# A minibinder against an ASCH domain-containing protein

The starting design was a helical minibinder of 72 residues that set its first, second and fourth helices against an ASCH domain-containing protein.

Target sequence: MKALSVRQPWAWLIVNGYKPVENRTWETLYRGPVLMHASKTMTAADFEACQIFLASDPLTRHLVDVLPQPLYLPRGGIVGRADVVACQRAHESPFFVGPFGHVLANARPLPFTPLTGRLGYFNASGVWS

Starting binder sequence: MKEILKRPISKEFAEKRIKRIFKEMPDLNEEEKKDLGSAALKVFEDTDGKPTYLEFKKGVKDFFEKLEKKRQ

A model of the two together, with the target as the first chain:
């Protein structure tokens, strides 16, 4: 099953259904199930940047209060799953920045499973689908 | 997302984002719309015309904080 690595707290926003699109500088033709992998690294600056992003749009401002504190955000493993349903240069979500949006559906959290992440869509062999 | 937020943005990109905020908040009065425009302009001035996406979002966040204080 394919997996995609995303930094926290953005991975948390995806798997809990708040963030329906992942921004990348590269296009993908992949469609189907994807495991959401939380990157091992998350600095204080990474967390603050997400807070600023959320606070800067009336559609996402309320999520600043919903984000878990950094200590409660799992990192370096699988944290959920979704389906990749499209890859677009435009999207209506306030989470879309571009240039490419990898559009996600059916997001849900999963029990944390430690895993070394890799670049791009990678095979997470031995992991269920 | 770290790479994306560090990318520089154009005035045209910023204008499109501000227009979207106007649609999301149809109850902004003309003074409040001018205040958002001024906040965005100040970001460009403070960054020598080359703000990152995150720097722009910080300016917009500061606008919303001021707006909330003015309204209550």
């Amino acid at each position: 099953m394919k997996a995609l690595s995303v930094r926290q707290p953005w991975a948390w926003l995806i798997v809990n259904g708040y963030k329906p699109v992942e921004n990348r500088t590269w296009e993908t033709l992949y469609r189907g199930p994807v495991l959401m992998h939380a990157s091992k690294t998350m600095t204080a600056a990474d967390f603050e940047a997400c807070q600023i992003f959320l606070a800067s749009d009336p559609l996402t401002r309320h999520l600043v209060d919903v984000l878990p504190q950094p200590l409660y955000l799992p990192r370096g493993g699988i944290v959920g799953r979704a389906d990749v349903v499209a890859c677009q240069r435009a999207h209506e979500s306030p989470f879309f920045v571009g240039p490419f949006g990898h559009v996600l559906a059916n997001a849900r959290p999963l029990p944390f499973t430690p895993l070394t992440g890799r670049l791009g869509y990678f095979n997470a062999s031995g992991v269920w689908s | 997302m770290k790479e994306i937020l560090k990318r520089p943005i154009s005035k045209e990109f910023a204008e499109k984002r501000i227009k979207r905020i106007f649609k999301e908040m149809p109850d902004l009065n003309e003074e409040e719309k001018k205040d958002l425009g001024s906040a965005a302009l100040k970001v460009f001035e403070d960054t020598d015309g080359k703000p990152t996406y995150l720097e722009f979002k910080k300016g917009v966040k500061d606008f919303f904080e001021k707006l909330e204080k003015k309204r209550q």

The binder's amino terminus and helix 1 lay against target Trp10, Asn23 and Phe53. Helix 2 spanned the target loops bearing Pro58 and Pro94, while helix 4 followed the target from Ala49 to Arg61. Every structure and effect on binding described here came from computation, not experiment.

## Helix 4 and its neighbors

The first mutant had aspartate in place of Arg20, glutamate in place of Leu54 and tyrosine in place of Phe64. On the target, Arg20 had touched Pro94; Leu54, Ala49 and Ile52; and Phe64, Ser56, Pro58 and Arg61. The substitutions greatly reduced predicted affinity. No reliable placement emerged, perhaps partly because a carboxylate suited leucine's nonpolar patch poorly.

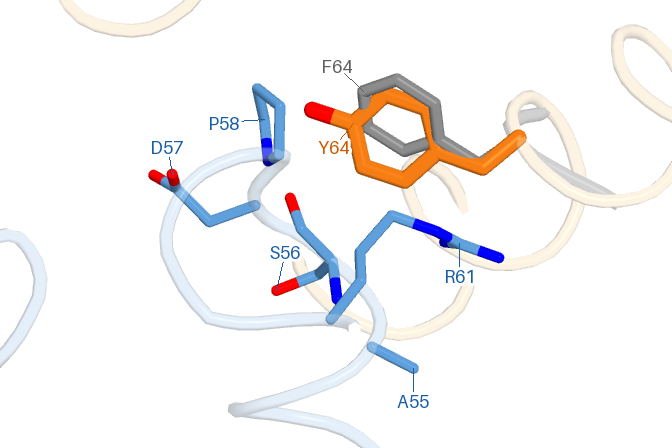
Tyrosine (orange) in place of Phe64 (gray), overlaid on the starting pose beside target Ala55 to Pro58 and Arg61 (blue). Each close-up shows one of several predicted models, with close polar atoms joined by dashes; some don't hold up in repeat predictions, and the text doesn't count them.

The next mutant carried arginine in place of Phe22, which had no steady target contact, and glutamate in place of Phe64. It was predicted to bind far more loosely, and its position was uncertain. Charges replacing two aromatic rings may have disturbed both fold and interface.

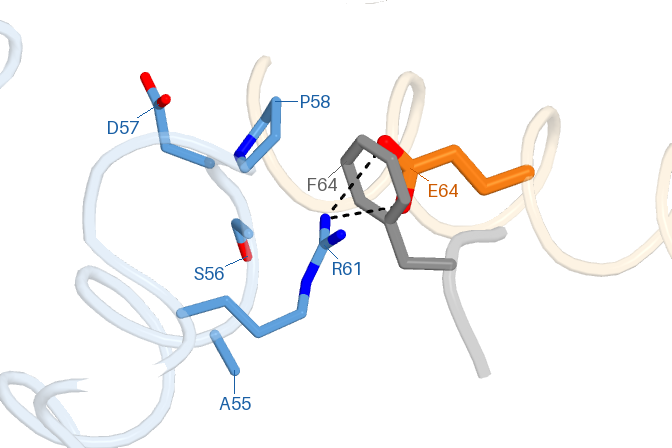
Glutamate in place of Phe64, with target Ala55 to Pro58 and Arg61.

Proline in place of Phe64 came with valine in place of Arg17, which had hydrogen-bonded to the backbone of target Phe96. In simulations, this mutant bound far less favorably than the running best. It found no dependable orientation; proline, lacking a backbone amide hydrogen, may have disrupted helix 4.

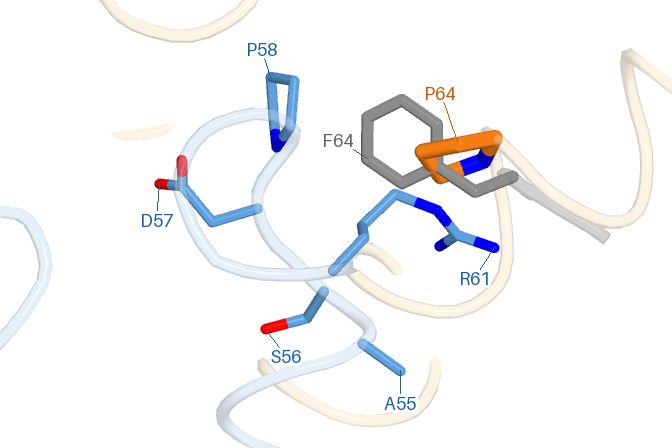
Proline in place of Phe64, overlaid on the starting pose near target Ser56, Pro58 and Arg61.

Valine in place of Phe64 was combined with tyrosine in place of Phe13, which had grazed target Val97, and glutamine in place of Glu68, the salt-bridge partner of target Arg61. The computed effect was much weaker binding. The complex was poorly defined, possibly because a shorter side chain and a lost charge loosened helix 4.

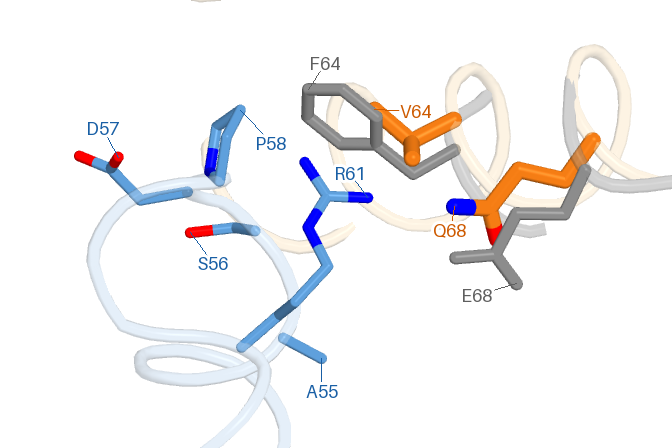
Valine and glutamine in place of Phe64 and Glu68, with target Pro58 and Arg61.

Glutamate in place of Phe64 returned alongside leucine in place of Arg20, the neighbor of target Pro94. Carrying both, the binder was predicted to attach far less firmly, and it had no trustworthy placement. Every mutant so far had altered Phe64, but never alone, so its share was unresolved.

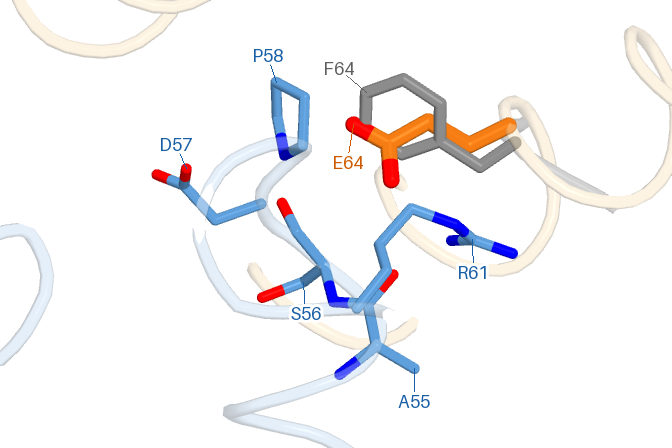
Glutamate in place of Phe64, overlaid on the starting pose near target Ser56, Pro58 and Arg61.

Another mutant had threonine in place of Met1, which had touched target Trp10, Asn23 and Phe53, and tryptophan in place of Lys61, which had lain along target Ile52, Ala55 and Ser56. The pair was expected to lower affinity sharply. New contacts could not be assigned; threonine may have lacked reach, or tryptophan may have been too bulky.

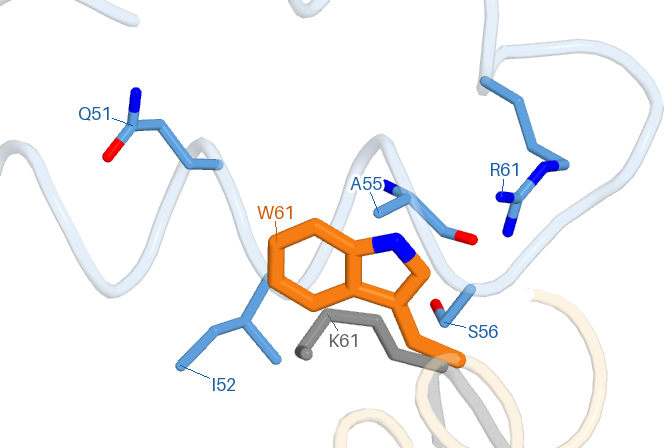
Tryptophan in place of Lys61, overlaid on the starting pose near target Ile52, Ala55 and Ser56.

Glutamine in place of Lys61 accompanied phenylalanine in place of binder Tyr53, which had rested on target Phe53 and Val97. These substitutions greatly reduced predicted affinity, leaving the starting design as the running best. The new ring kept both partners, while glutamine lost target Ser56. So small a contact change hardly explained the result; the missing charge or hydroxyl may have mattered.

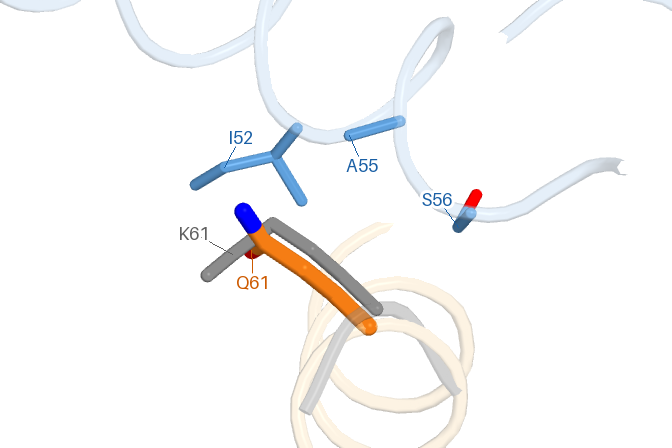
Glutamine in place of Lys61, with target Ile52, Ala55 and Ser56.

## Helices 1 and 2 and the surface around target Val97

Serine in place of Lys2 came with glycine in place of Ser38. Lys2 had formed a salt bridge with target Asp46 but sat near the likewise positive target Arg7; Ser38 had no lasting partner. This mutant was predicted to bind more tightly and became the running best. Ser2 hydrogen-bonded to both target residues, while Gly38 engaged none. Binder Met1, Leu5 and Arg7 gained contacts with target Val97, Trp10 and Thr25, respectively. Relief of charge repulsion was plausible, although neither substitution was tested alone.

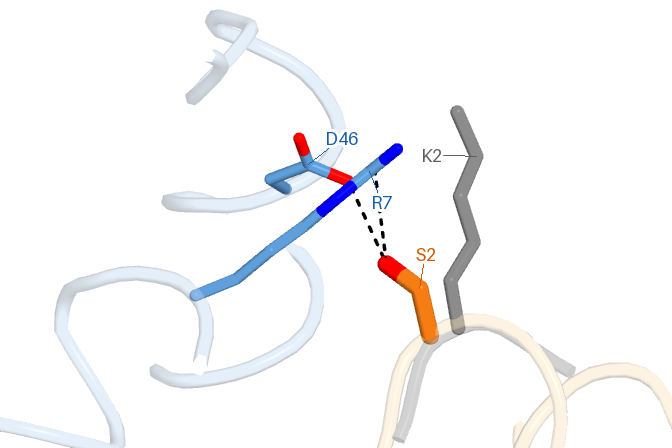
Serine in place of Lys2, with target Arg7 and Asp46.

Next came methionine in place of Ile4, which had touched target Asn23 and Val97, and leucine in place of Arg20, which had met target Pro94 and hydrogen-bonded to the target's Glu92 backbone. In simulations, the mutant bound far less favorably than the running best. Met4 traded target Val97 for Thr25, and Leu20 held no steady contact. Binder Arg17 lost its backbone hydrogen bond but gained a salt bridge with target Asp57. A weakened hold on the target's Pro94 loop may have contributed.

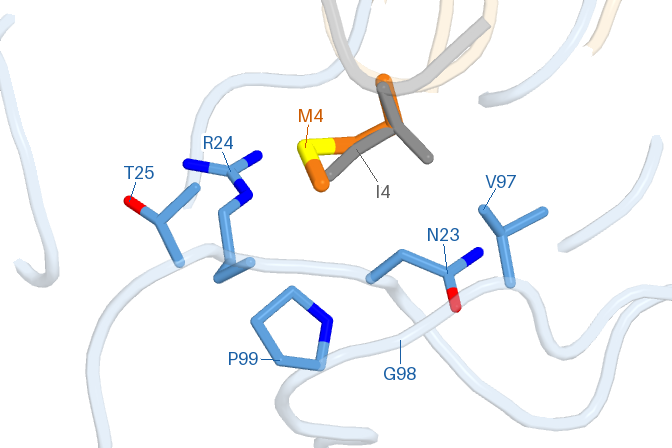
Methionine in place of Ile4, with target Asn23, Thr25 and Val97.

Lysine in place of Phe13, which had only brushed target Val97, was tested alone. The computed effect was stronger binding, and the substitution was carried forward. Lys13 had no steady partner. Binder Arg17 gained a salt bridge with target Asp57, while helix 4 lost some contact with target Phe53 and Ser56. That bridge had also appeared in the preceding mutant, so contacts alone did not explain the gain.

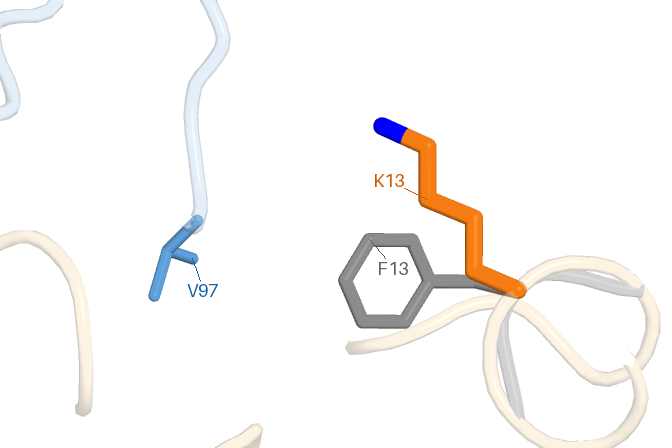
Lysine in place of Phe13, with target Val97.

The following mutant had glutamine in place of Ile4, phenylalanine in place of Lys57 and aspartate in place of Glu68. On the target, Ile4 had touched Asn23, Arg24 and Val97; Lys57, Phe53 and Ser56; and Glu68, Arg61. Carrying all three, the binder was predicted to attach more firmly and became the running best. Gln4 retained target Asn23 and Val97, Asp68 kept the salt bridge, and Phe57 added target Val97 to lysine's contacts. Binder Ser2 and Arg17 gained hydrogen bonds to target Trp10 and the Pro94 backbone, respectively. The new ring may have joined neighboring hydrophobic surfaces, though the credit belonged to the whole set.

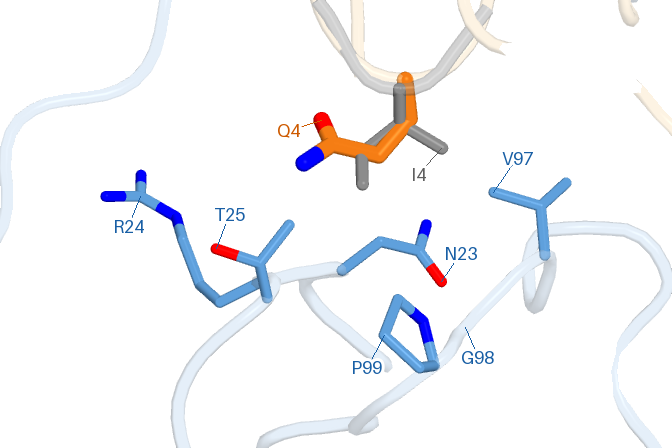
Glutamine in place of Ile4, with target Asn23, Arg24 and Val97.

Isoleucine in place of Pro8, which lacked a steady partner, accompanied histidine in place of Tyr53, which had touched target Val97 and hydrogen-bonded to its backbone. The pair was expected to leave affinity essentially intact and was not kept. His53 retained the contact without the hydrogen bond; binder Lys13 bonded to that backbone instead, perhaps compensating.

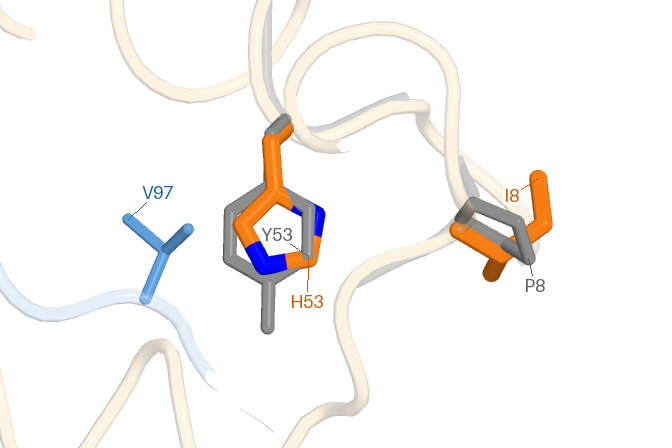
Histidine and isoleucine in place of Tyr53 and Pro8, with target Val97.

## The surface from target Ser56 to Arg61

Serine in place of Val60 changed a side chain resting on target Ser56. The substitution was about neutral for predicted affinity and was set aside. Ser60 met the same residue, suggesting that this contact did not require a hydrophobic group.

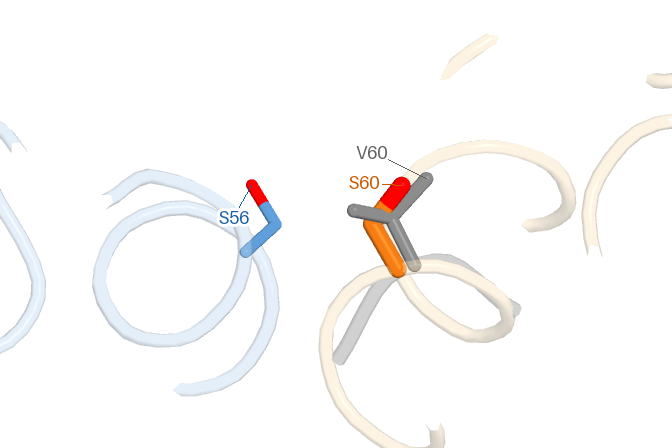
Serine in place of Val60, with target Ser56.

Leucine in place of Phe64 removed the ring lying against target Ser56, Pro58 and Arg61. This mutant was predicted to bind much like the running best, which stood. Leu64 kept target Ser56 and Arg61 but lost Pro58, suggesting that a sizable nonpolar side chain sufficed without being aromatic.

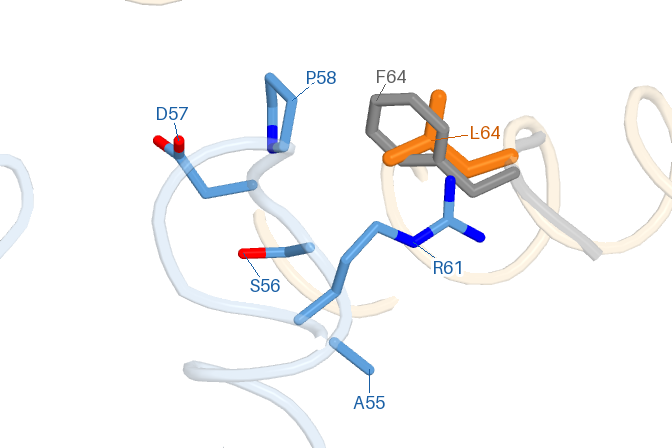
Leucine in place of Phe64, with target Ser56, Pro58 and Arg61.

Lysine was then tried in place of Arg20, which by now formed a salt bridge with target Asp57 and touched Pro94. In simulations, the mutant bound about as favorably as the running best and was not adopted. Lys20 instead hydrogen-bonded to the backbone of target Glu92, so either long, positive side chain apparently could find a partner.

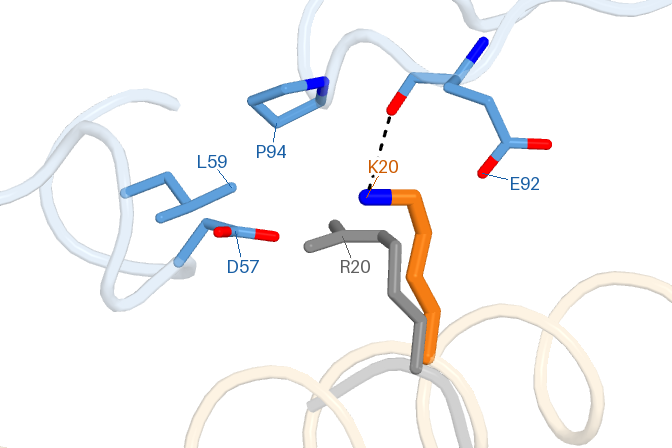
Lysine in place of Arg20, with target Asp57, Leu59, Glu92 and Pro94.

Another mutant put lysine in place of binder Arg7 and arginine in place of both Lys13 and Lys61. The first two had skimmed target Thr25 and Val97, respectively; Lys61 had touched target Ile52, Ala55 and Ser56. Computed binding was neither clearly stronger nor weaker, and the running best remained. Positions 7 and 13 stayed peripheral, while the arginine at 61 kept target Ala55 and Ser56. Conserved charge probably eased these exchanges.

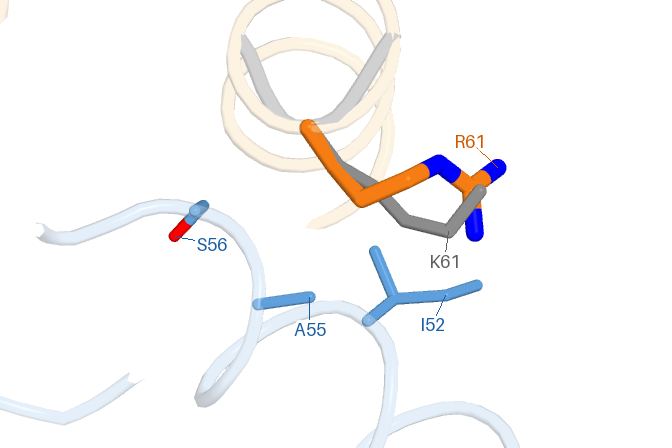
Arginine in place of Lys61, with target Ile52, Ala55 and Ser56.

Glutamate in place of Phe64 was next joined by tyrosine in place of Ser2, which had hydrogen-bonded to target Trp10, and methionine in place of Glu24, which had touched target Leu59. Carrying these, the binder was predicted to attach less firmly. Tyr2 lay against target Arg7, Asp46 and Ala49, Met24 kept target Leu59, and Glu64 formed a salt bridge with target Arg61. The lost hydrogen bond and nonpolar contacts may have outweighed that bridge.

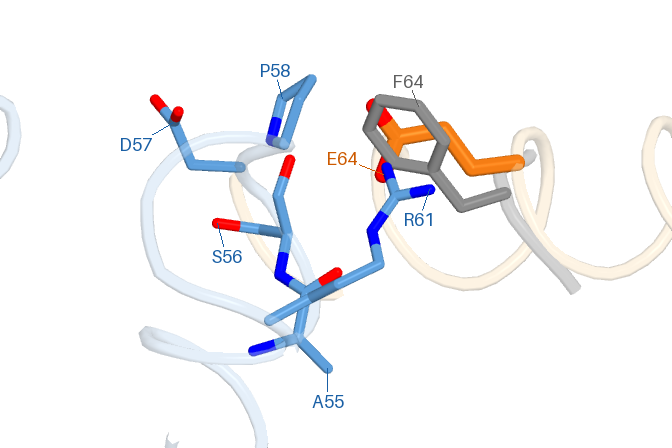
Glutamate in place of Phe64, with target Ser56, Pro58 and Arg61.

Alanine in place of Leu5, which had touched target Trp10 and Ala49, came with glutamate in place of Arg17, which had bonded to target Asp57 and the Pro94 backbone. The pair was expected to lower affinity greatly. No convincing arrangement emerged; alanine may have left a gap, and glutamate may have repelled target Asp57.

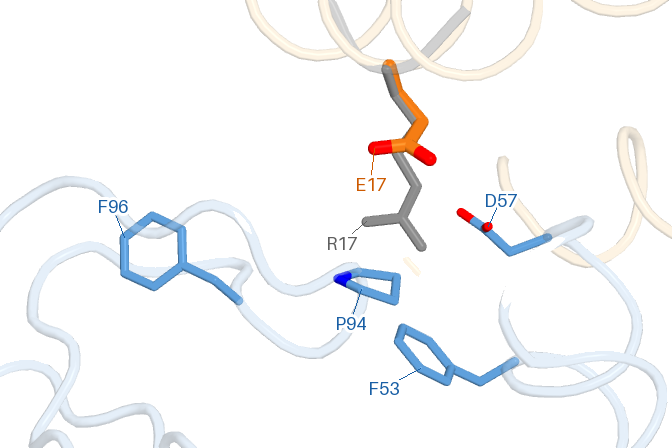
Glutamate in place of Arg17, overlaid on the earlier pose near target Phe53, Asp57, Pro94 and Phe96.

## The whole interface

The best design carried Ser2, Gln4, Lys13, Gly38, Phe57 and Asp68. Its interface was modelled with confidence, and its predicted binding was far better than the starting design's.

Final binder sequence: MSEQLKRPISKEKAEKRIKRIFKEMPDLNEEEKKDLGGAALKVFEDTDGKPTYLEFFKGVKDFFEKLDKKRQ

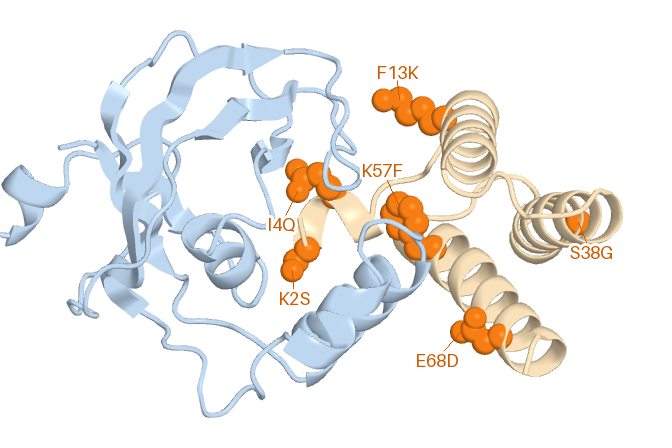
The final complex, with the target pale blue, the binder pale orange and the substituted side chains as orange spheres.

The predictions favored a binder with Met1 and Leu5 against target Trp10, and Leu54 and Phe57 along the target's hydrophobic Ala49, Ile52 and Phe53. Position 64 suited phenylalanine or leucine. Around these nonpolar contacts, they favored a small hydrogen-bonding residue at binder position 2, arginine at 17 facing target Asp57, and lysine or arginine at 13, 20 and 61. An acid at 68 paired with target Arg61, while position 53 tolerated histidine and position 60 serine.

The predictions disfavored mutants that put acids at binder positions 17, 20, 54 or 64, shortened Met1 or Leu5, removed the charge at 20 or 61, or placed proline in helix 4. Each warning came from combined substitutions, so the individual costs remained uncertain.